# Fitting a nanobody to the surface of VapC

A surface that mixes aromatic and aliphatic side chains with polar ones sets a binder two tasks: to cover the nonpolar groups, and to replace the hydrogen bonds that polar groups lose when water leaves. The bacterial tRNA(fMet)-specific endonuclease VapC presents such a site, built from helices and adjoining loops. All structures and binding effects described here are predicted by computation, and none is an experimental observation.

The target sequence is: MISALIDTHAFVWFLTDDPQLSSPAHAFIYDHWRQGNLLAVSAISIVEIVYLEEKGRIPSGFVSSVVTLFSEHWQFPFVLVPLDMSILQILPQIPRTSVPDMPDRIIVATAKALDVPLVTKDQNIHQSGLVPVIW

The starting nanobody is: QVQLVESGGGLVQAGGSLRLSCAASGFTENIFAMHWYRQAPGKEREWVAAIFVKGGITHYADSVKGRFTISRDNAKNTVYLQMNSLKPEDTAVYYCNVQLFGGGSDGGNYWGQGTQVTVSS

Predicted complex (target, then binder):
């Protein structure tokens, strides 16, 4: 079962052991991993990671490490969710007034389509009430 | 500089036990996972076990589940592989691997030189 969608920054902070990942988000991810549950990451988050690396915001080689992680046989709990028509049909329901950034709108629409909470620090998303949030 | 030193290999009779160690040094922080792999003569290298450092989560290949235990000593930055109920098919060179995010020429993967394990019937 997919237990939650993880947004781009939370995913990067998880992978790098960054203290900006909140203690509740950290505990949530590892508790579900131990239980054999799956966690989702949007394909748009991988696009954002590519841009972050190109801008020098994360270390060189980070994208390559992420690709290796998803291809390993030791059952990493994250599944990559592509942007398909089921998500695109929901995207108009995510108001730009609440969630103005395009990648964030796609991520919220993805969480809504999967009917799962979103792990995010983003206060606009928290205040929107569009999906349940974890932080 | 980054260094991985395996130890604890040797010759053991079937049914016996060995404990492998891998001492990691020169890593600052951000080790994501530590792994054991093995390669028998004439075979491809195969994954054996993983420990995910932050959460302490462990995974095992089906061929070793219930017999092998991976563990880590945070204070010494050392990973162990306790191998019990050893079989002749466990005979291989065992390699330690450290996985990071970013850096390094091998996608953030670092390998030790290996330690030989030989299980006699």
């Amino acid at each position: 079962m997919i237990s939650a969608l993880i947004d781009t920054h939370a995913f990067v902070w998880f992978l790098t052991d960054d203290p900006q990942l909140s203690s509740p988000a950290h505990a949530f991810i590892y508790d579900h991993w131990r239980q054999g549950n799956l966690l989702a990451v949007s394909a748009i988050s991988i696009v954002e990671i590519v841009y972050l690396e190109e801008k020098g915001r994360i270390p060189s080689g980070f994208v390559s490490s992420v690709v290796t992680l998803f291809s390993e046989h030791w059952q990493f709990p994250f599944v990559l969710v592509p942007l398909d028509m089921s998500i695109l049909q929901i995207l108009p329901q995510i108001p730009r007034t609440s969630v103005p950034d395009m990648p964030d709108r796609i991520i919220v629409a993805t969480a809504k389509a999967l009917d799962v909470p979103l792990v995010t620090k983003d206060q606009n998303i928290h205040q929107s009430g569009l999906v349940p949030v974890i932080w | 500089q980054v260094q991985l030193v395996e130890s604890g290999g040797g010759l053991v009779q079937a049914g016996g036990s060995l404990r492998l160690s891998c001492a990691a040094s020169g890593f600052t922080e951000n080790i994501f996972a530590m792994h054991w792999y093995r390669q028998a003569p004439g075979k491809e290298r195969e994954w054996v076990a993983a420990i995910f450092v932050k959460g302490g989560i462990t995974h095992y290949a089906d061929s070793v589940k219930g017999r092998f235990t991976i563990s880590r000593d945070n204070a010494k930055n050392t990973v162990y592989l306790q191998m019990n109920s050893l079989k002749p098919e466990d005979t291989a060179v065992y390699y330690c691997n450290v996985q990071l995010f970013g850096g390094g020429s091998d996608g953030g993967n670092y390998w030790g030189q290996g330690t030989q394990v030989t299980v006699s019937s």

Numbering runs sequentially along each chain and follows no antibody scheme. Every change is made in the binder, and each round is compared with the parent, the best design up to that point.

## The CDR3 glycines and neighboring loops

Round 1 tests G102D+G103D in CDR3, where the glycine backbones hydrogen-bond to target S65 and S60, respectively. Computed binding goes down sharply. The aspartates only graze target P59 and S60, and both bonds are gone. Adjacent negative charges without positive partners may strain the loop, although neither change is tested alone.

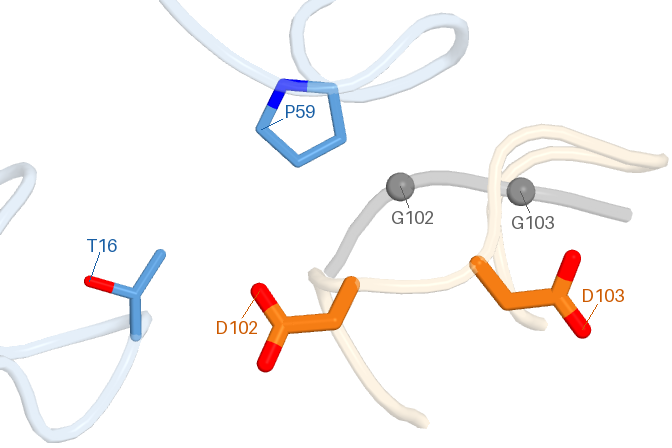
G102D+G103D near target T16 and P59, with the old binder overlaid on the new pose; old side chains are gray, new ones orange and target residues blue. Dashes in these pictures mark polar contacts in a single prediction; the text counts only contacts that most of the models share.

Round 2 introduces G55Y in CDR2, replacing a glycine whose backbone bonds to target R34. The predicted effect is negative. The tyrosine lies against target F14, H26, Y30 and W33 and hydrogen-bonds to H26, but the R34 bond disappears, as does binder K54's contact with target Y30. In this setting, the added surface apparently fails to repay the disruption.

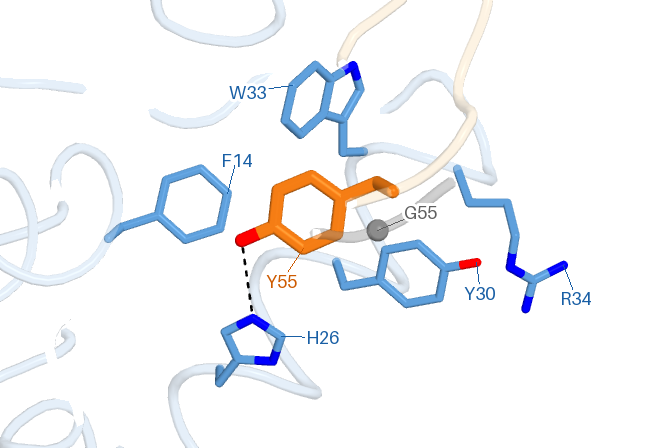
G55Y with target F14, H26, Y30, W33 and R34.

Round 3 combines H35V+G102H+G108Y. Binder H35 rests against target W74, while G102 bonds to target S65 and G108 brushes it. The variant is computed to be strongly unfavorable. No reliable binding geometry emerges, so the cause cannot be traced to any one change.

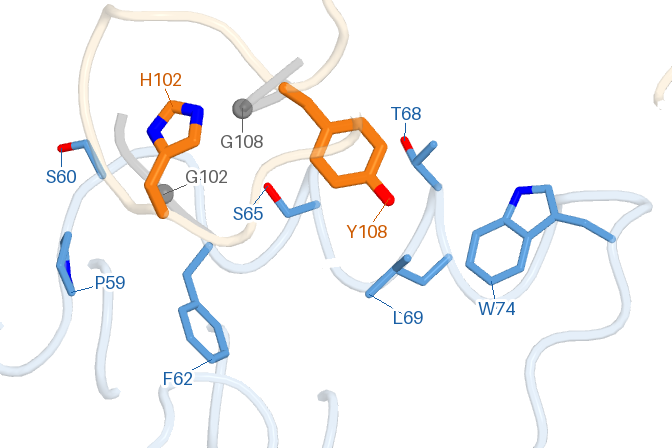
G102H and G108Y near target P59, S65, T68 and W74.

In round 4, F32Y+F101L+G102N alters the S65-bonding glycine and two binder phenylalanines: F32 touches target F14, L15 and F76, and F101 touches target L15, F62, S65, V66 and L69. This design scores far below the parent in predicted binding. Its placement is too uncertain to explain why, and the starting sequence remains the parent.

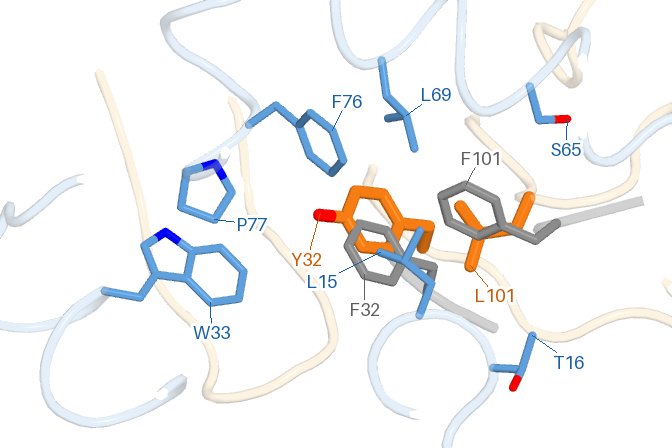
F101L and F32Y near target L15, S65, L69 and F76.

## The target's helices and adjoining loops

Round 5 makes the single change Q99F, at a CDR3 glutamine lying against target W74. It is predicted to stabilize the complex and becomes the parent. The phenylalanine keeps W74 and extends to target S65, T68 and L69, while binder Y37 gains a hydrogen bond to target E72. A flat, nonpolar ring probably fills the space between helix and tryptophan better than a flexible amide.

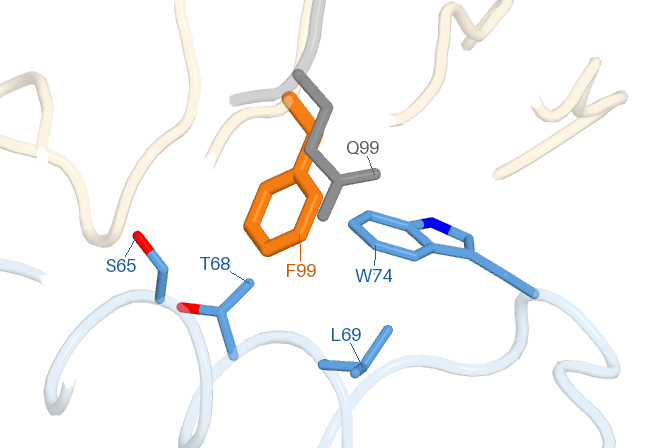
Q99F with target S65, T68, L69 and W74.

Round 6 applies I57V+H59F+L100Y. Binder I57 contacts target Y30, W33 and R34; H59 hydrogen-bonds to target W33 and the Q75 backbone; and the L100 backbone bonds to target S65. The predicted effect is strongly negative. Valine keeps the same neighbors, but the hydrogen bonds at 59 and 100 vanish, along with those of binder Y37. Phenylalanine lacks histidine's ring nitrogens, which plausibly accounts for part of the loss.

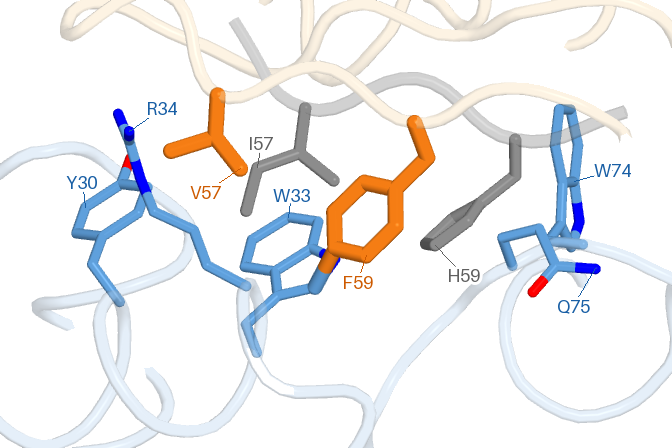
I57V and H59F with target Y30, W33, R34 and Q75.

Round 7 tests K54A+G108E+N109S. Binder K54 forms a salt bridge with target D17 and contacts Y30, whereas G108 skims target S65 and N109 skims T68 and W74. Computed binding goes down. Alanine still touches D17 but cannot pair with its charge, glutamate adds little, and serine makes no lasting contact. The missing salt bridge is a likely contributor.

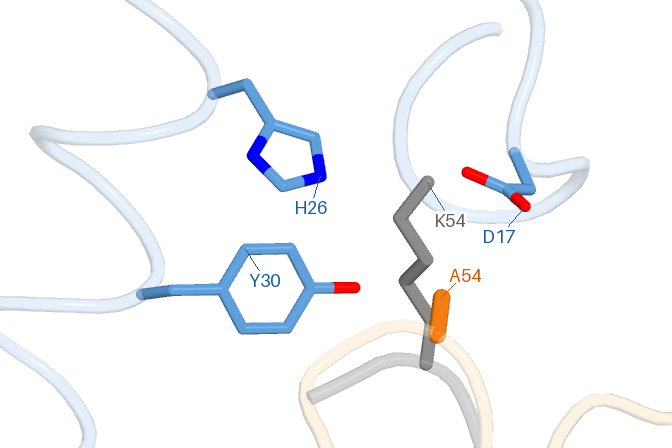
K54A with target D17, H26 and Y30.

Round 8 returns to G55Y, now alongside F99, with the glycine backbone still bonded to target R34. The change is computed to be unfavorable. Tyrosine again meets target F14, H26, Y30 and W33, but forms no hydrogen bond, and binder K54 loses its backbone bond to target Y30. The ring may be displacing its own loop.

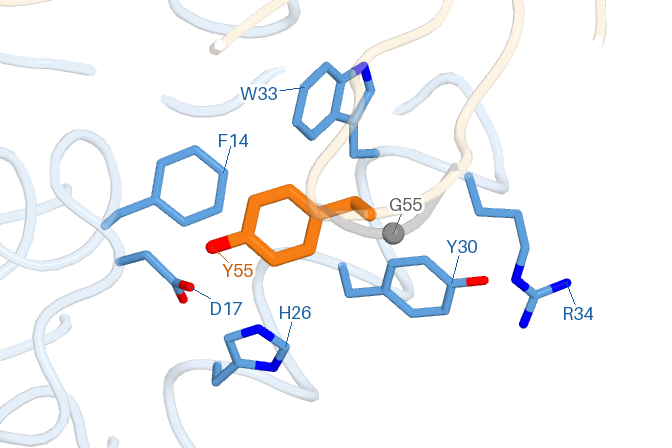
G55Y among target F14, D17, H26, Y30, W33 and R34.

Round 9 pairs G102I+N109K, replacing the glycine bonded to target S65 and the asparagine at the edge of target T68 and W74. Computed binding goes up, and both changes are carried forward. Isoleucine gives up the bond but settles against target P59. Lysine lies along target T68 and W74 and forms a salt bridge with E72. Either the nonpolar cover or the charge pairing could explain the gain.

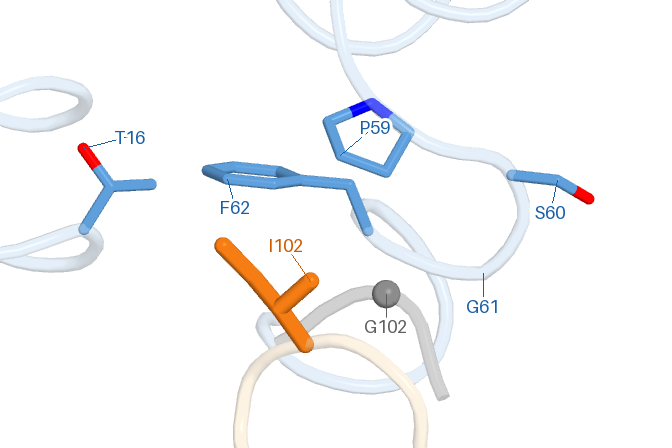
G102I near target T16, P59, S60, G61 and F62.

## The aromatic patch around target W33

Round 10 adds a hydroxyl through F52Y, at a CDR2 ring touching target W33 and F76. This is predicted to destabilize the complex severely. Tyrosine keeps both contacts but gains no hydrogen bond, while binder H59 loses its bond to target W33 and Y37 its bond to target E72. A hydroxyl enclosed without a partner is a plausible cost.

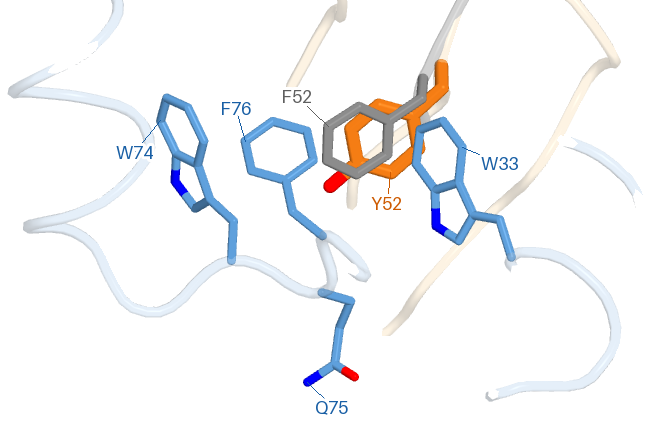
F52Y with target W33, W74, Q75 and F76.

Round 11 resizes three rings with F32W+F52W+F101V. Binder F32 contacts target L15, L69 and F76; F52 contacts target W33 and F76; and F101 spans the pocket from target L15 to L69. Computed binding is essentially unchanged, and the parent is kept. The tryptophans reach further, W32 bonding to the target L15 backbone and W52 adding target L69 and W74. Valine retains L15 and F62 but loses V66 and L69, so gains and losses may cancel.

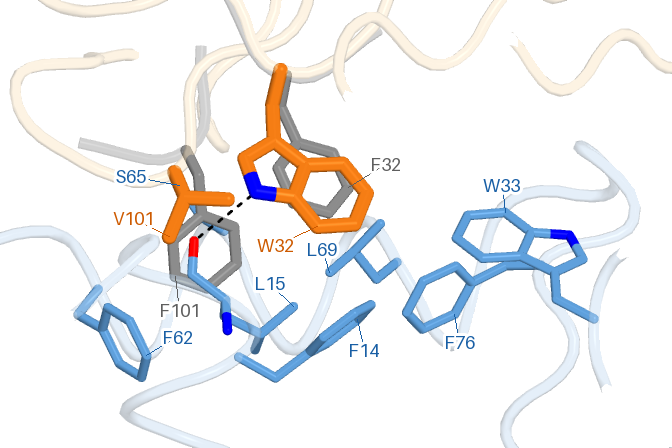
F101V and F32W with target F14, L15, W33, F62, L69 and F76.

Round 12 brings together A33T+F52Y+G55Y. Binder A33 has no persistent contact, F52 sits against target W33 and F76, and G55 now only grazes target Y30 and R34. The predicted effect is positive, and this design becomes the parent. Y52 now hydrogen-bonds to the backbone of target W74 and F76, while Y55 bonds to the target F14 backbone and lies against F14, Y30 and W33.

Each tyrosine was predicted to be unfavorable alone, when it lacked these backbone partners. The combination may shift the loop enough to satisfy both hydroxyls. Binder T33 only brushes target W74, but an indirect role cannot be excluded.

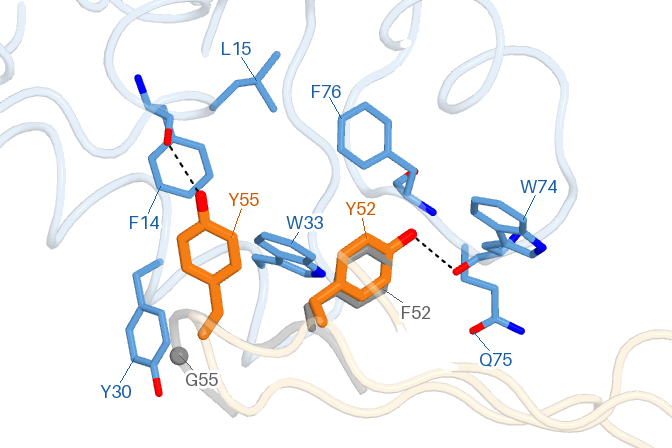
F52Y and G55Y with target F14, Y30, W33, W74 and F76.

Round 13 tests F32I in CDR1, where the phenylalanine now contacts only target L69. The variant scores far below the parent in computed binding. Isoleucine makes just a glancing contact with target L15, and binder Y52 and Y55 lose their bonds to the target backbone. The ring at 32 may therefore help hold the CDR2 tyrosines in position.

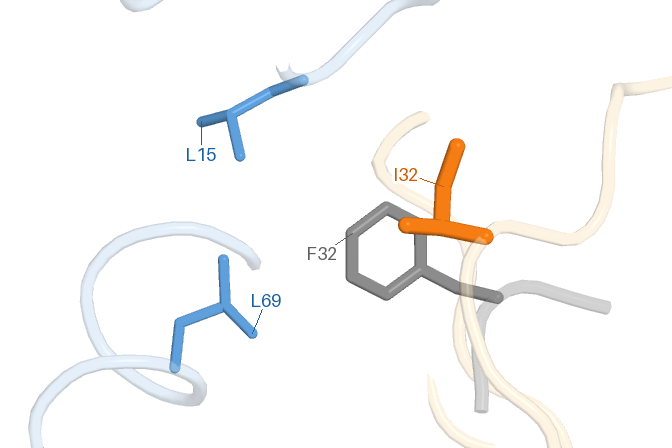
F32I with target L15 and L69.

## The surface around target L69 and W74

Round 14 introduces N97V+F99Y+K109Y. Binder N97 grazes target W74, F99 lies between that ring and the helix carrying L69, and K109 pairs with target E72. Computed binding goes down steeply. V97 has no stable contact, Y99 bonds to the target S65 backbone but leaves W74, and Y109 replaces the salt bridge with a hydrogen bond. The new bonds probably cannot offset the lost packing and charge pairing.

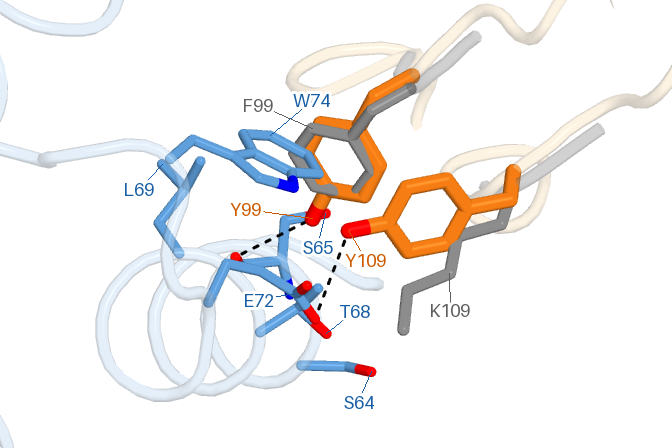
F99Y and K109Y with target S65, T68, L69, E72 and W74.

In round 15, F99G removes the ring that contacts target S65, T68, L69 and W74. The change is computed to be highly unfavorable. No dependable pose is found, but an emptied pocket and a looser loop are reasonable explanations, consistent with round 5.

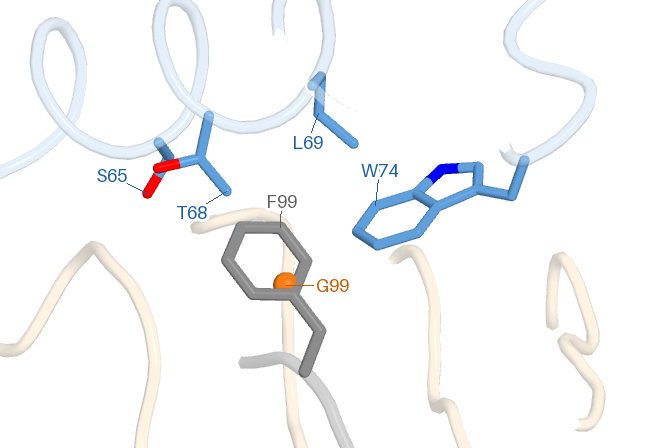
F99G with target S65, T68, L69 and W74.

Round 16 isolates F101L, at the ring touching target L15, F62, S65, V66 and L69. The predicted effect is neutral, so the parent stays. Leucine keeps L15, F62 and the backbone bond to S65, and binder F32 regains target L15. The further reach of phenylalanine seems dispensable here, suggesting that F101L alone does not explain round 4.

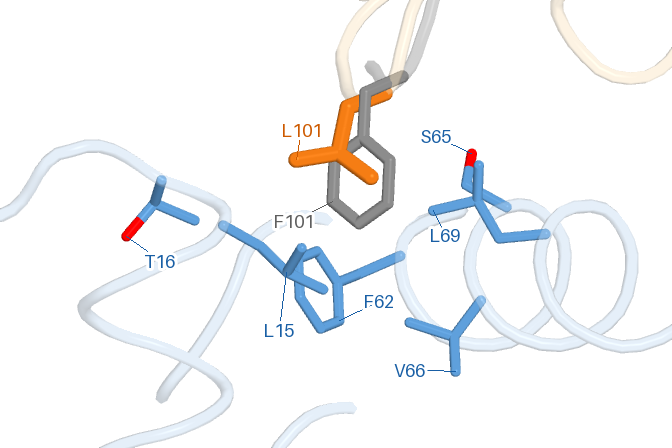
F101L with target L15, F62, S65, V66 and L69.

Round 17 combines A50F+Y55T+F99H. Binder A50 lightly touches target W74, Y55 covers target F14, Y30 and W33, and F99 sits against target L69 and W74. The set is predicted to destabilize the complex greatly. With no trustworthy geometry, crowding at 50, lost surface at 55 and added polarity at 99 all remain possible causes.

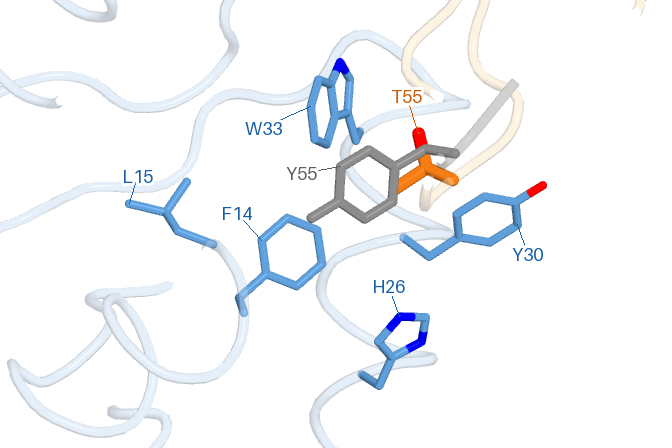
Y55T near target F14, L15, H26, Y30 and W33.

Round 18 makes H35F, exchanging the histidine against target W74 for a nonpolar ring. Computed binding falls far below the parent's. Phenylalanine still touches W74, but binder K109 loses packing against target E72 and W74, and Y52 loses its bond to the target F76 backbone. The slightly larger ring may disturb this crowded region.

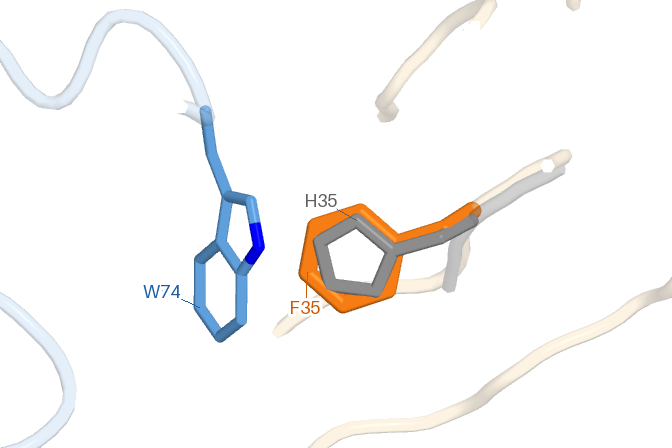
H35F with target W74.

## What the site asks of a binder

The best design is that of round 12, carrying A33T+F52Y+G55Y+Q99F+G102I+N109K. It has a confidently modelled interface and scores far above the starting nanobody in predicted binding.

Its sequence is: QVQLVESGGGLVQAGGSLRLSCAASGFTENIFTMHWYRQAPGKEREWVAAIYVKYGITHYADSVKGRFTISRDNAKNTVYLQMNSLKPEDTAVYYCNVFLFIGGSDGGKYWGQGTQVTVSS

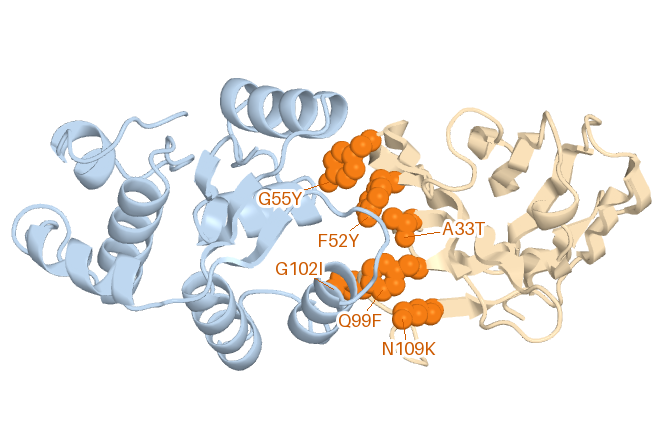
The final complex, with the target pale blue, the binder pale orange and side chains that differ from the start as orange spheres.

The predictions favor a nonpolar center with well-matched polar groups around it. The clearest preference is phenylalanine at binder position 99, between target L69 and W74, supported by an aromatic ring at 32 and histidine at 35. Position 101 tolerates leucine as well as phenylalanine against target L15 and F62. Tyrosines at 52 and 55 are favored in combination, alongside T33, where their hydroxyls reach the target backbone.

With less certainty, because they were varied only in groups, the predictions also favor lysines at 54 and 109 opposite target D17 and E72, histidine at 59 beside target W33 and Q75, and isoleucine at 102 against target P59. They argue against removing the ring at 32 or 99, placing phenylalanine at 35, pairing aspartates at 102 and 103, and introducing either CDR2 tyrosine on its own.